Side-chain replacements in a minibinder against bacterial glutamyl-tRNA amidotransferase

The site considered here, on a bacterial glutamyl-tRNA amidotransferase, posed a problem of mixed chemistry. Its largely helical surface set small nonpolar patches among lysines and arginines, so a binder had to cover hydrocarbon while accommodating charged groups that are costly to remove from water.

Target sequence: MNLINSLSGDIKAALKAAEKDRVRVLRSILADLRNAGIEKGATPDSGSDDPASRLDEAGQMAVLRSAVKRRKDAAGQYREGGREELAEIEEGEVEIIDGYLPAALSEEELDALVISAVAECGAEGMADMGKVMKVVMPVIDGRSDGGSVSQAVKKALG

Starting binder, 67 residues: SRRLRRRLRRIADRIFDRIEDIIDRIFVFLYRFVPDEFASRLIDRFDRIFGRIRERIYYRIRDRVRQ

Structure prediction before any mutation:
Amino acid sequence: MNLINSLSGDIKAALKAAEKDRVRVLRSILADLRNAGIEKGATPDSGSDDPASRLDEAGQMAVLRSAVKRRKDAAGQYREGGREELAEIEEGEVEIIDGYLPAALSEEELDALVISAVAECGAEGMADMGKVMKVVMPVIDGRSDGGSVSQAVKKALG
Amino acid sequence: SRRLRRRLRRIADRIFDRIEDIIDRIFVFLYRFVPDEFASRLIDRFDRIFGRIRERIYYRIRDRVRQ
Repeated sequence: MNLINSLSGDIKAALKAAEKDRVRVLRSILADLRNAGIEKGATPDSGSDDPASRLDEAGQMAVLRSAVKRRKDAAGQYREGGREELAEIEEGEVEIIDGYLPAALSEEELDALVISAVAECGAEGMADMGKVMKVVMPVIDGRSDGGSVSQAVKKALG
Repeated sequence: SRRLRRRLRRIADRIFDRIEDIIDRIFVFLYRFVPDEFASRLIDRFDRIFGRIRERIYYRIRDRVRQ
């Protein structure tokens, strides 16, 4: 519920532990949340103490997922360019951010949801992919990325 | 215009990150020599003051692009 307070407390804990990289990532996430709140919110004198609190939980999670996606994309690009050390840095940052997202669905949980969605909509093949995605995505509620869900759906239909 | 806003924000973020990095070194040092409560209060005060400054800068960036 109170992501901003968690981040603030975890920044202090990381400072106490001298975990420089963790502090930098967490402060970056707070900045992203605040900027997103400013883009959606009113002027600075709107009465809100923290622009990040202007986002509902879904909006806050969207910011975190976007931050994860950017870093995963960067890691992929670094690996394609032979820059493994930079890719590993990006992946380490992803692990930190993942700690603030809802628990990911296990492969078994994701497969079970997908199988249920296939049965619910009567999907029989890849032509029904969009139909299955429309049924399963709300149930996933962001606990798996779209690529993982797409792969699970392809596996179930294939 | 949207591209300019992103570019200005990236520049501002780089400056803010440098300031925070410098200040965080001081906070790490403080935890070694003062009670945790004192250091935490200073961190909270810094974050509040610096957060207001960042917020005002980000609003200027947002509003400038609308011109």

All structures and binding effects described below came from computation, and none was measured. In the starting model, binder F27, V28, Y31 and I43 gathered around target L15, flanked by acidic side chains paired with target K12, K16 and R27. Farther along, binder E55, Y58 and Y59 met target I38, with Y59 also reaching the adjoining loop.

The binder was first modified through V28->R + D47->E + E55->D, and its predicted affinity fell sharply. Binder R28 still lay against target L15 and A18, and E47 kept the salt bridge to target R27. The shorter D55, however, left target I38, P51 and R54 for R34. The pose shifted, and binder R5 and R9 lost their salt bridges to target E39. No single replacement could be blamed.

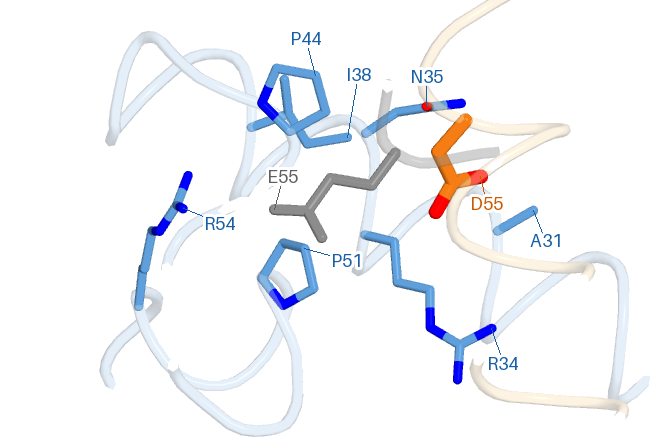
E55->D near target R34, I38, P51 and R54, with the old side chain in gray, the new one in orange and target residues in blue. These views use one predicted model apiece and draw its polar contacts as dashes; some don't hold up in repeat predictions, and the text doesn't count them.

Taken together, R5->N + F27->L + Y59->A appeared to disfavor predicted binding strongly. Binder R5 had paired with target E39 and F27 had touched target L15, while Y59 had covered target I38, A42, T43 and P44 and hydrogen bonded to R54 and the A42 backbone. The variant could not be placed reliably on the target, so its new contacts were unknown.

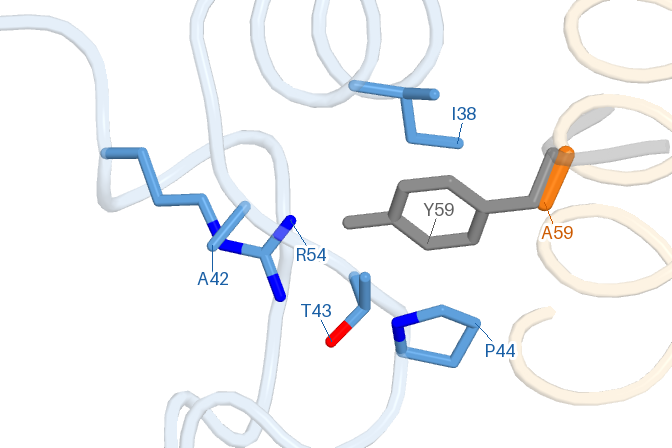
Y59->A with target I38, A42, T43, P44 and R54, the variant superimposed on the earlier design's pose.

Computationally, the binder carrying Y59->R bound far less favorably than the starting design. In place of the tyrosine's broad contact with the loop, the arginine only grazed target E39. The pose moved, creating a salt bridge from binder D21 to target K20 but breaking those to target E39. In this sequence, the ring may have helped hold the binder in position.

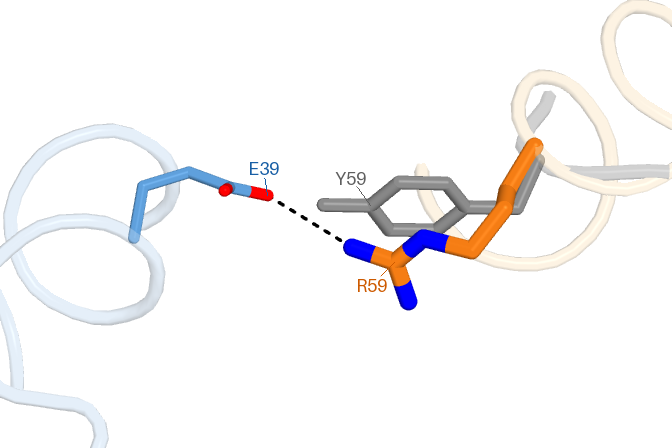
Y59->R beside target E39, with the old binder superimposed on the new pose.

When the binder was modified through Y31->I, its computed affinity dropped steeply. The tyrosine had spanned target L15 and K16, whereas isoleucine reached only K16. The pose shifted again, drawing binder V28 off target A18 and bringing binder R48 near the like-charged target R34. A short, branched side chain probably could not cover the same surface as the ring.

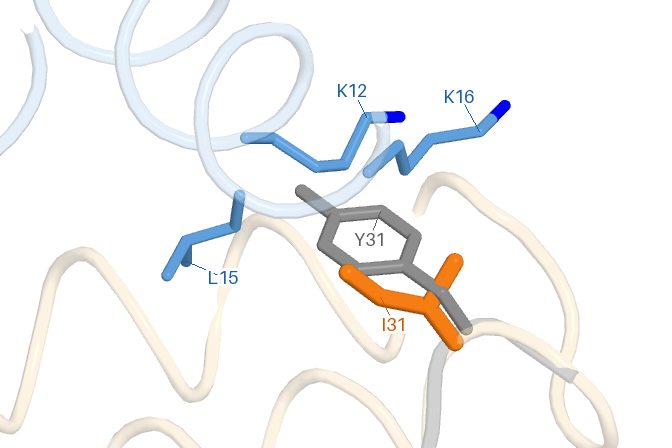
Y31->I with target K12, L15 and K16, the old binder overlaid on the new pose.

Taken on its own, D24->S appeared to weaken modelled binding greatly. The aspartate had rested against target L15 and R27 and formed a salt bridge with the latter, while serine kept only a hydrogen bond to R27. Binder E20 also lost its salt bridge to that arginine, suggesting that a neutral hydroxyl was a poor substitute for charge pairing here.

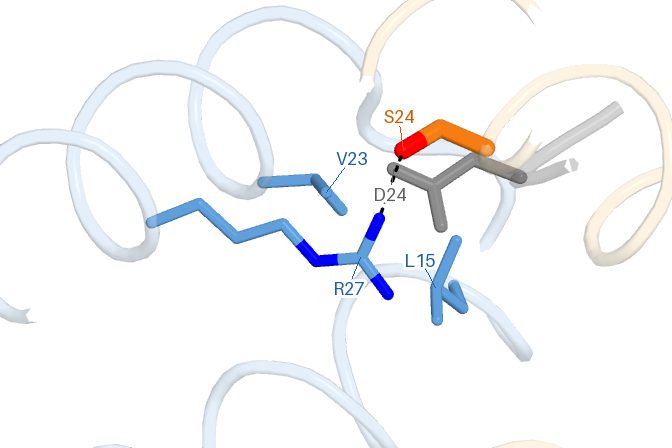
D24->S beside target L15, V23 and R27.

The binder carrying R7->F + S40->E + R54->Y was computed to bind less favorably than the starting design, still the best design so far. Binder E40 leaned on target K12, which serine had only brushed. Position 7 had no steady contact before or after, and binder position 54 lost a marginal one with target A31. The binder adopted a different pose, which these local changes did not readily explain.

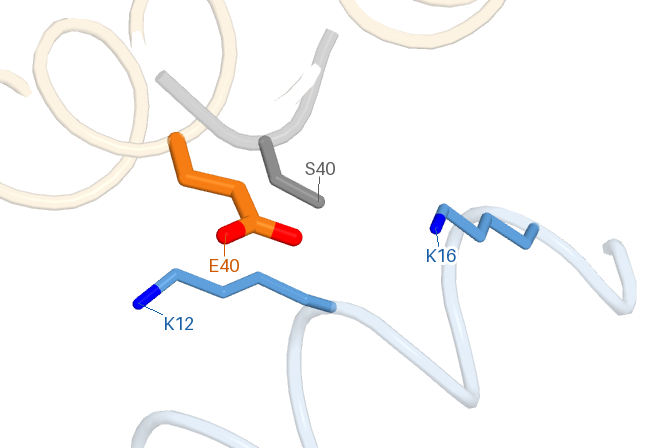
S40->E beside target K12 and K16.

The binder was next modified through G51->A, and its predicted affinity rose. Glycine had made no steady contact, but the added methyl group rested on target R34, which also gained a salt bridge from binder D47. Alanine probably filled a small gap and may have steadied the second helix, since it favors helices more than glycine does. Some contacts lapsed, including that of binder R5 with target E39. G51->A was carried forward.

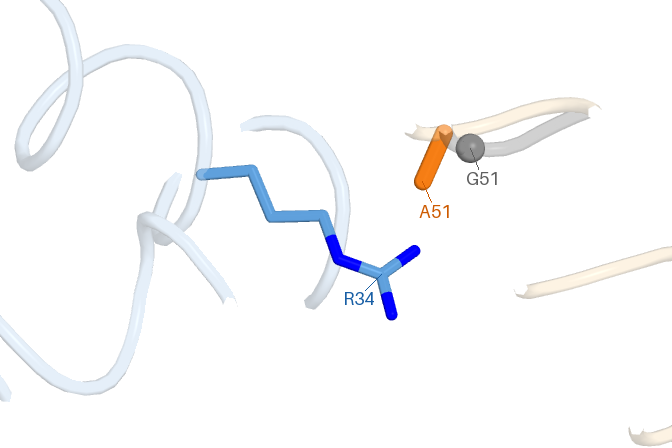
G51->A beside target R34.

As a group, R9->M + F46->I + Y58->Q appeared to disfavor computed binding relative to the A51 design. Binder position 9 lost its salt bridge to target E39, position 46 lost a faint contact with target R27, and position 58 exchanged packing against target N35 for a hydrogen bond. Binder R62 took up the pairing with E39, but Y59 withdrew from target I38 and A42. The individual effects could not be separated.

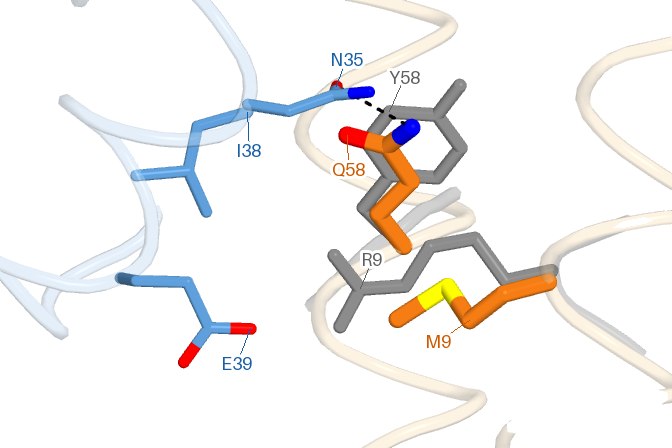
Y58->Q and R9->M with target N35, I38 and E39.

Computationally, the binder carrying E55->D alone bound unfavorably compared with the best design so far. Aspartate retained the contact with target I38 and the salt bridge to target R54, and also touched P44 and P51. However, binder Y59 lost its hold on target I38 and the A42 backbone, and binder D47 lost its salt bridge to target R34. Accommodating the shorter acid may have disturbed its neighbors.

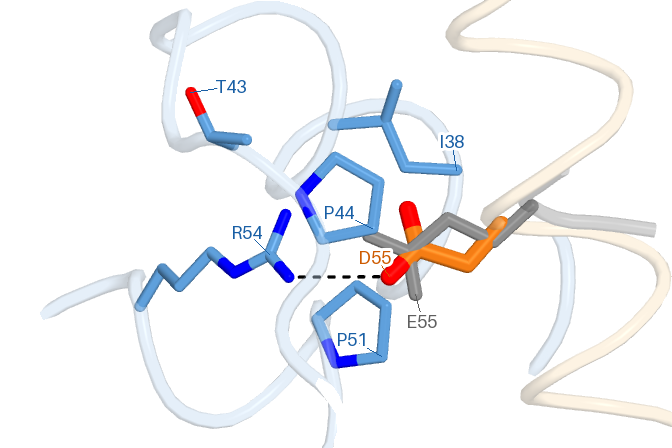
E55->D among target I38, T43, P44, P51 and R54.

With the binder modified through I23->V + R32->K + Y59->E, expected affinity fell a long way. Positions 23 and 32 had no steady target contact in either form. Glutamate at 59 gave up all the tyrosine's interactions with target I38, A42, T43 and P44. That loss was the most plausible cause, although it was not tested separately.

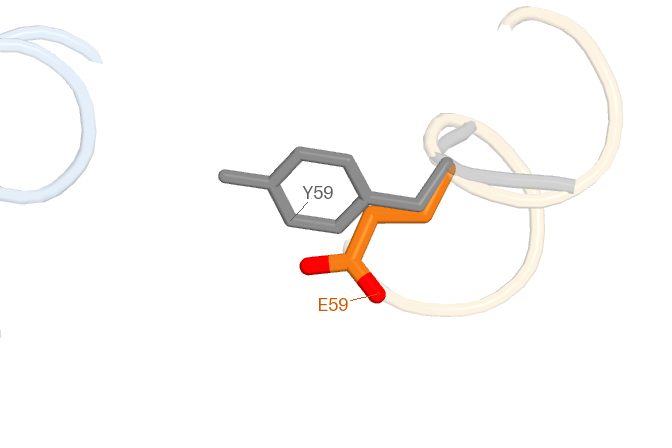
Y59->E with the old binder overlaid on the new pose and no target residue near enough to be drawn.

By itself, I43->E appeared neutral for predicted binding. Nonpolar contact with target K12 and L15 gave way to salt bridges with target K12 and R27, while binder E20 lost its own bridge to R27. The gains and losses may have roughly cancelled, and the replacement was not retained.

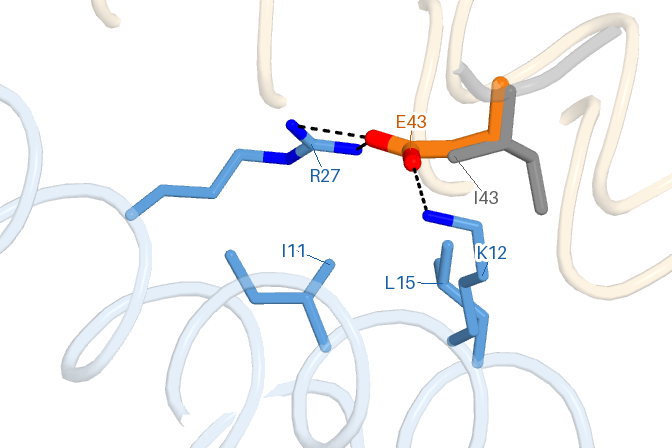
I43->E among target I11, K12, L15 and R27.

In the computation, the binder carrying D21->E + S40->D + I43->V bound favorably compared with the best design so far. Whereas serine had scarcely reached target K12, binder D40 lay against it and formed a salt bridge with target K16. V43 preserved the contacts with target K12 and L15, and position 21 still had no steady partner. A close approach of binder R25 to the like-charged target K20 also disappeared. The new salt bridge was a plausible contributor, but this variant did not isolate it. All three replacements were carried forward alongside A51.

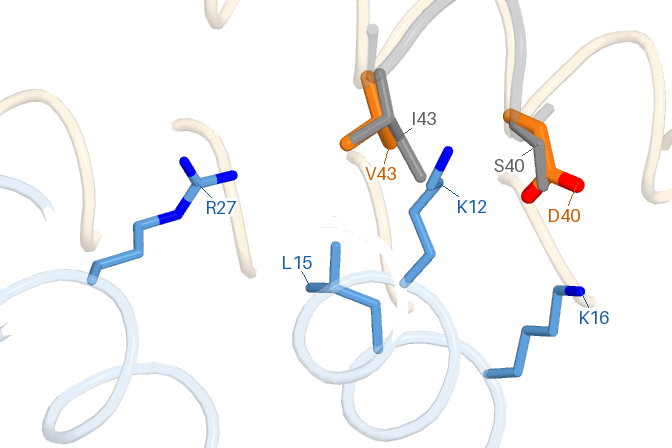
I43->V and S40->D with target K12, L15, K16 and R27.

This updated binder was modified through Y59->R, and its predicted affinity held steady. Here the tyrosine had touched target I38 and P44 and hydrogen bonded to target R54. Arginine kept the I38 contact, despite lying near the positive charge of R54. The contrast with the same replacement in the starting design suggested that the intervening changes had made the pose less dependent on the ring. Tyrosine was kept.

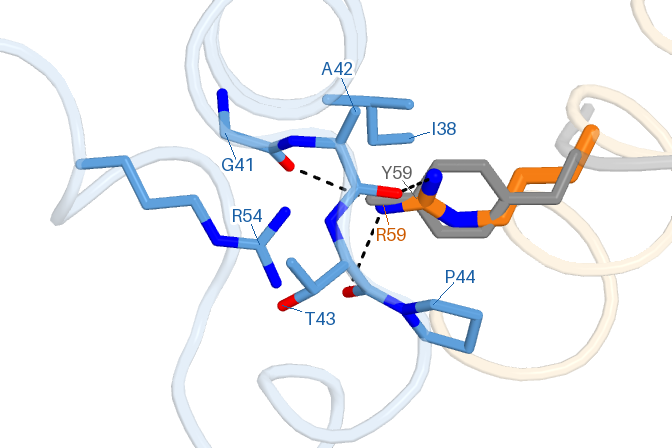
Y59->R near target I38, R54 and the loop from G41 to P44.

Taken on its own, E55->Y appeared to disfavor modelled binding heavily. The ring lay against target N35, I38 and E39, but the glutamate's salt bridge to target R54 was gone, as was that from binder D47 to target R34. Additional surface contact apparently did not compensate for the lost charge pairs.

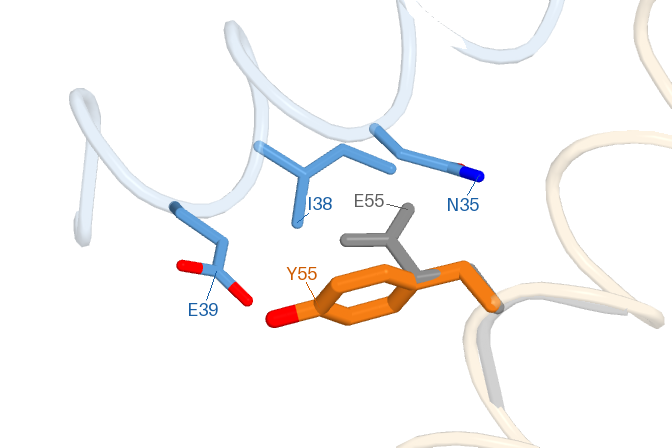
E55->Y with target N35, I38 and E39, the old binder superimposed on the new pose.

The binder carrying D40->Q was predicted to bind less favorably than the best design so far. Glutamine stayed against target K12 but could not form the salt bridge to target K16, and new contacts elsewhere, with target E39 and P51, did not make up the difference. This single replacement supported a contribution from the aspartate. Charge alone might not suffice, since glutamate here had been part of an unfavorable combination.

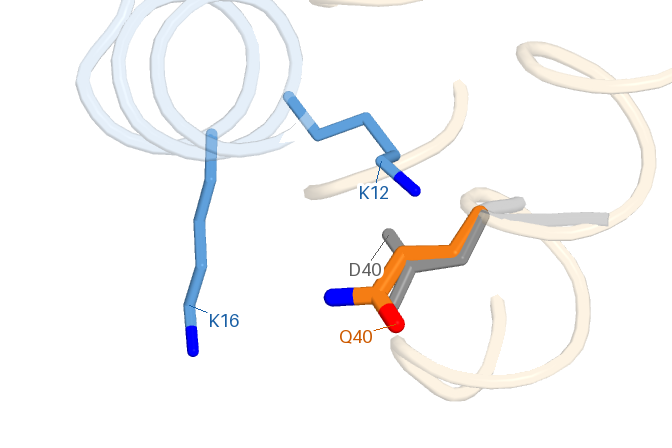
D40->Q beside target K12 and K16.

After modification through V28->I, the binder's computed affinity was about the same. Isoleucine maintained the contacts with target L15 and A18 and extended to K20, while binder Y59 gained a hydrogen bond to the backbone of target T43. The site seemed to have room for an extra carbon without rewarding it, and valine remained.

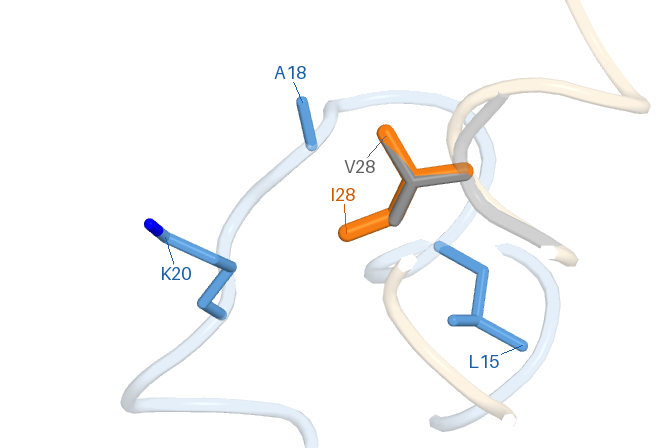
V28->I beside target L15, A18 and K20.

Considered alone, D13->N appeared to leave predicted binding essentially unchanged. Both the acid and the amide only skimmed target N35, so the charge at this peripheral position probably mattered little. The replacement was not adopted.

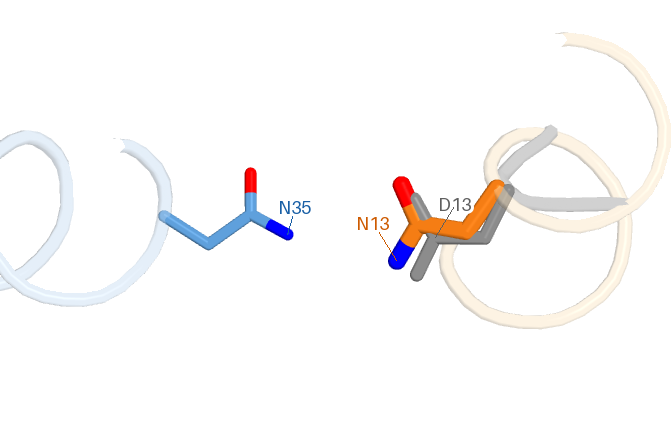
D13->N beside target N35.

Computationally, the binder carrying D36->S bound comparably to the best design so far. Aspartate had rested against target K16 without a salt bridge in this design, and serine offered a hydrogen bond instead. With binder D40 already pairing with that lysine, the charge at 36 may have been dispensable. This replacement was not carried forward either.

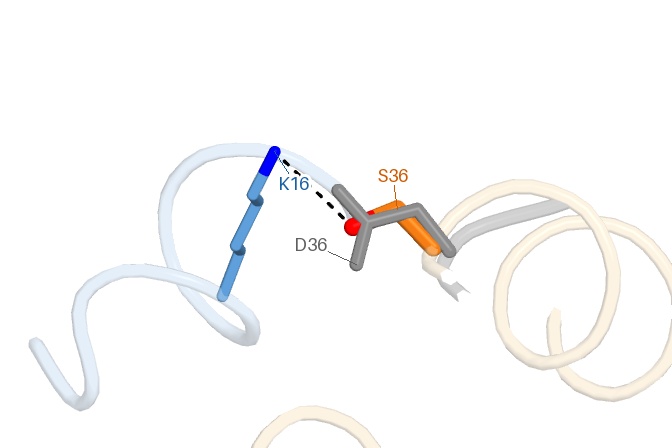
D36->S beside target K16.

The best design overall carried D21->E + S40->D + I43->V + G51->A. It was predicted to bind far better than the starting design, and its interface was modelled with confidence.

Final binder sequence: SRRLRRRLRRIADRIFDRIEEIIDRIFVFLYRFVPDEFADRLVDRFDRIFARIRERIYYRIRDRVRQ

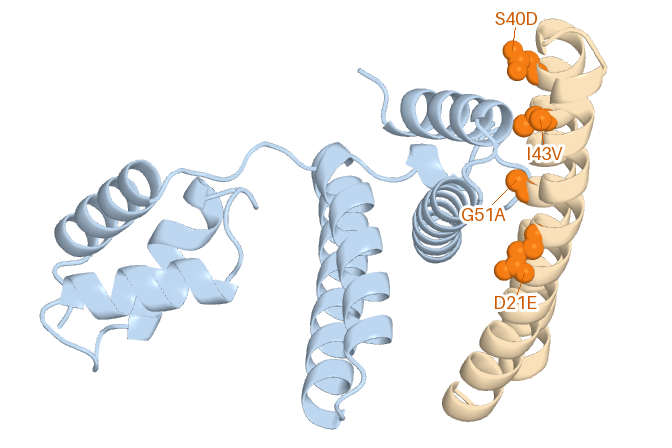
The whole final complex, with the target in pale blue, the binder in pale orange and side chains that differ from the start as orange spheres.

The predictions favored a binder that covered two nonpolar patches and placed acids against the surrounding basic residues. Target L15 was best served by hydrophobic side chains at binder positions 27, 28, 31 and 43, notably the ring of Y31, although 28 accepted isoleucine and 43 tolerated glutamate. The favored charge pairs joined binder D24 to target R27, D40 to target K16 and E55 to target R54, accompanied by binder D44 and D47 at target K12 and R34, respectively. Alanine was preferred to glycine at 51, facing target R34, and binder Y58 and Y59 covered target I38.

The changes to avoid, according to the predictions, were removing the charge at binder positions 24, 40 or 55, shortening E55, and exchanging the ring at 31 for a small branched side chain. Tyrosine was the safest choice at 59, where arginine was tolerated only after the binder had changed elsewhere. Positions 13 and 36 each accepted a neutral polar residue with little predicted effect.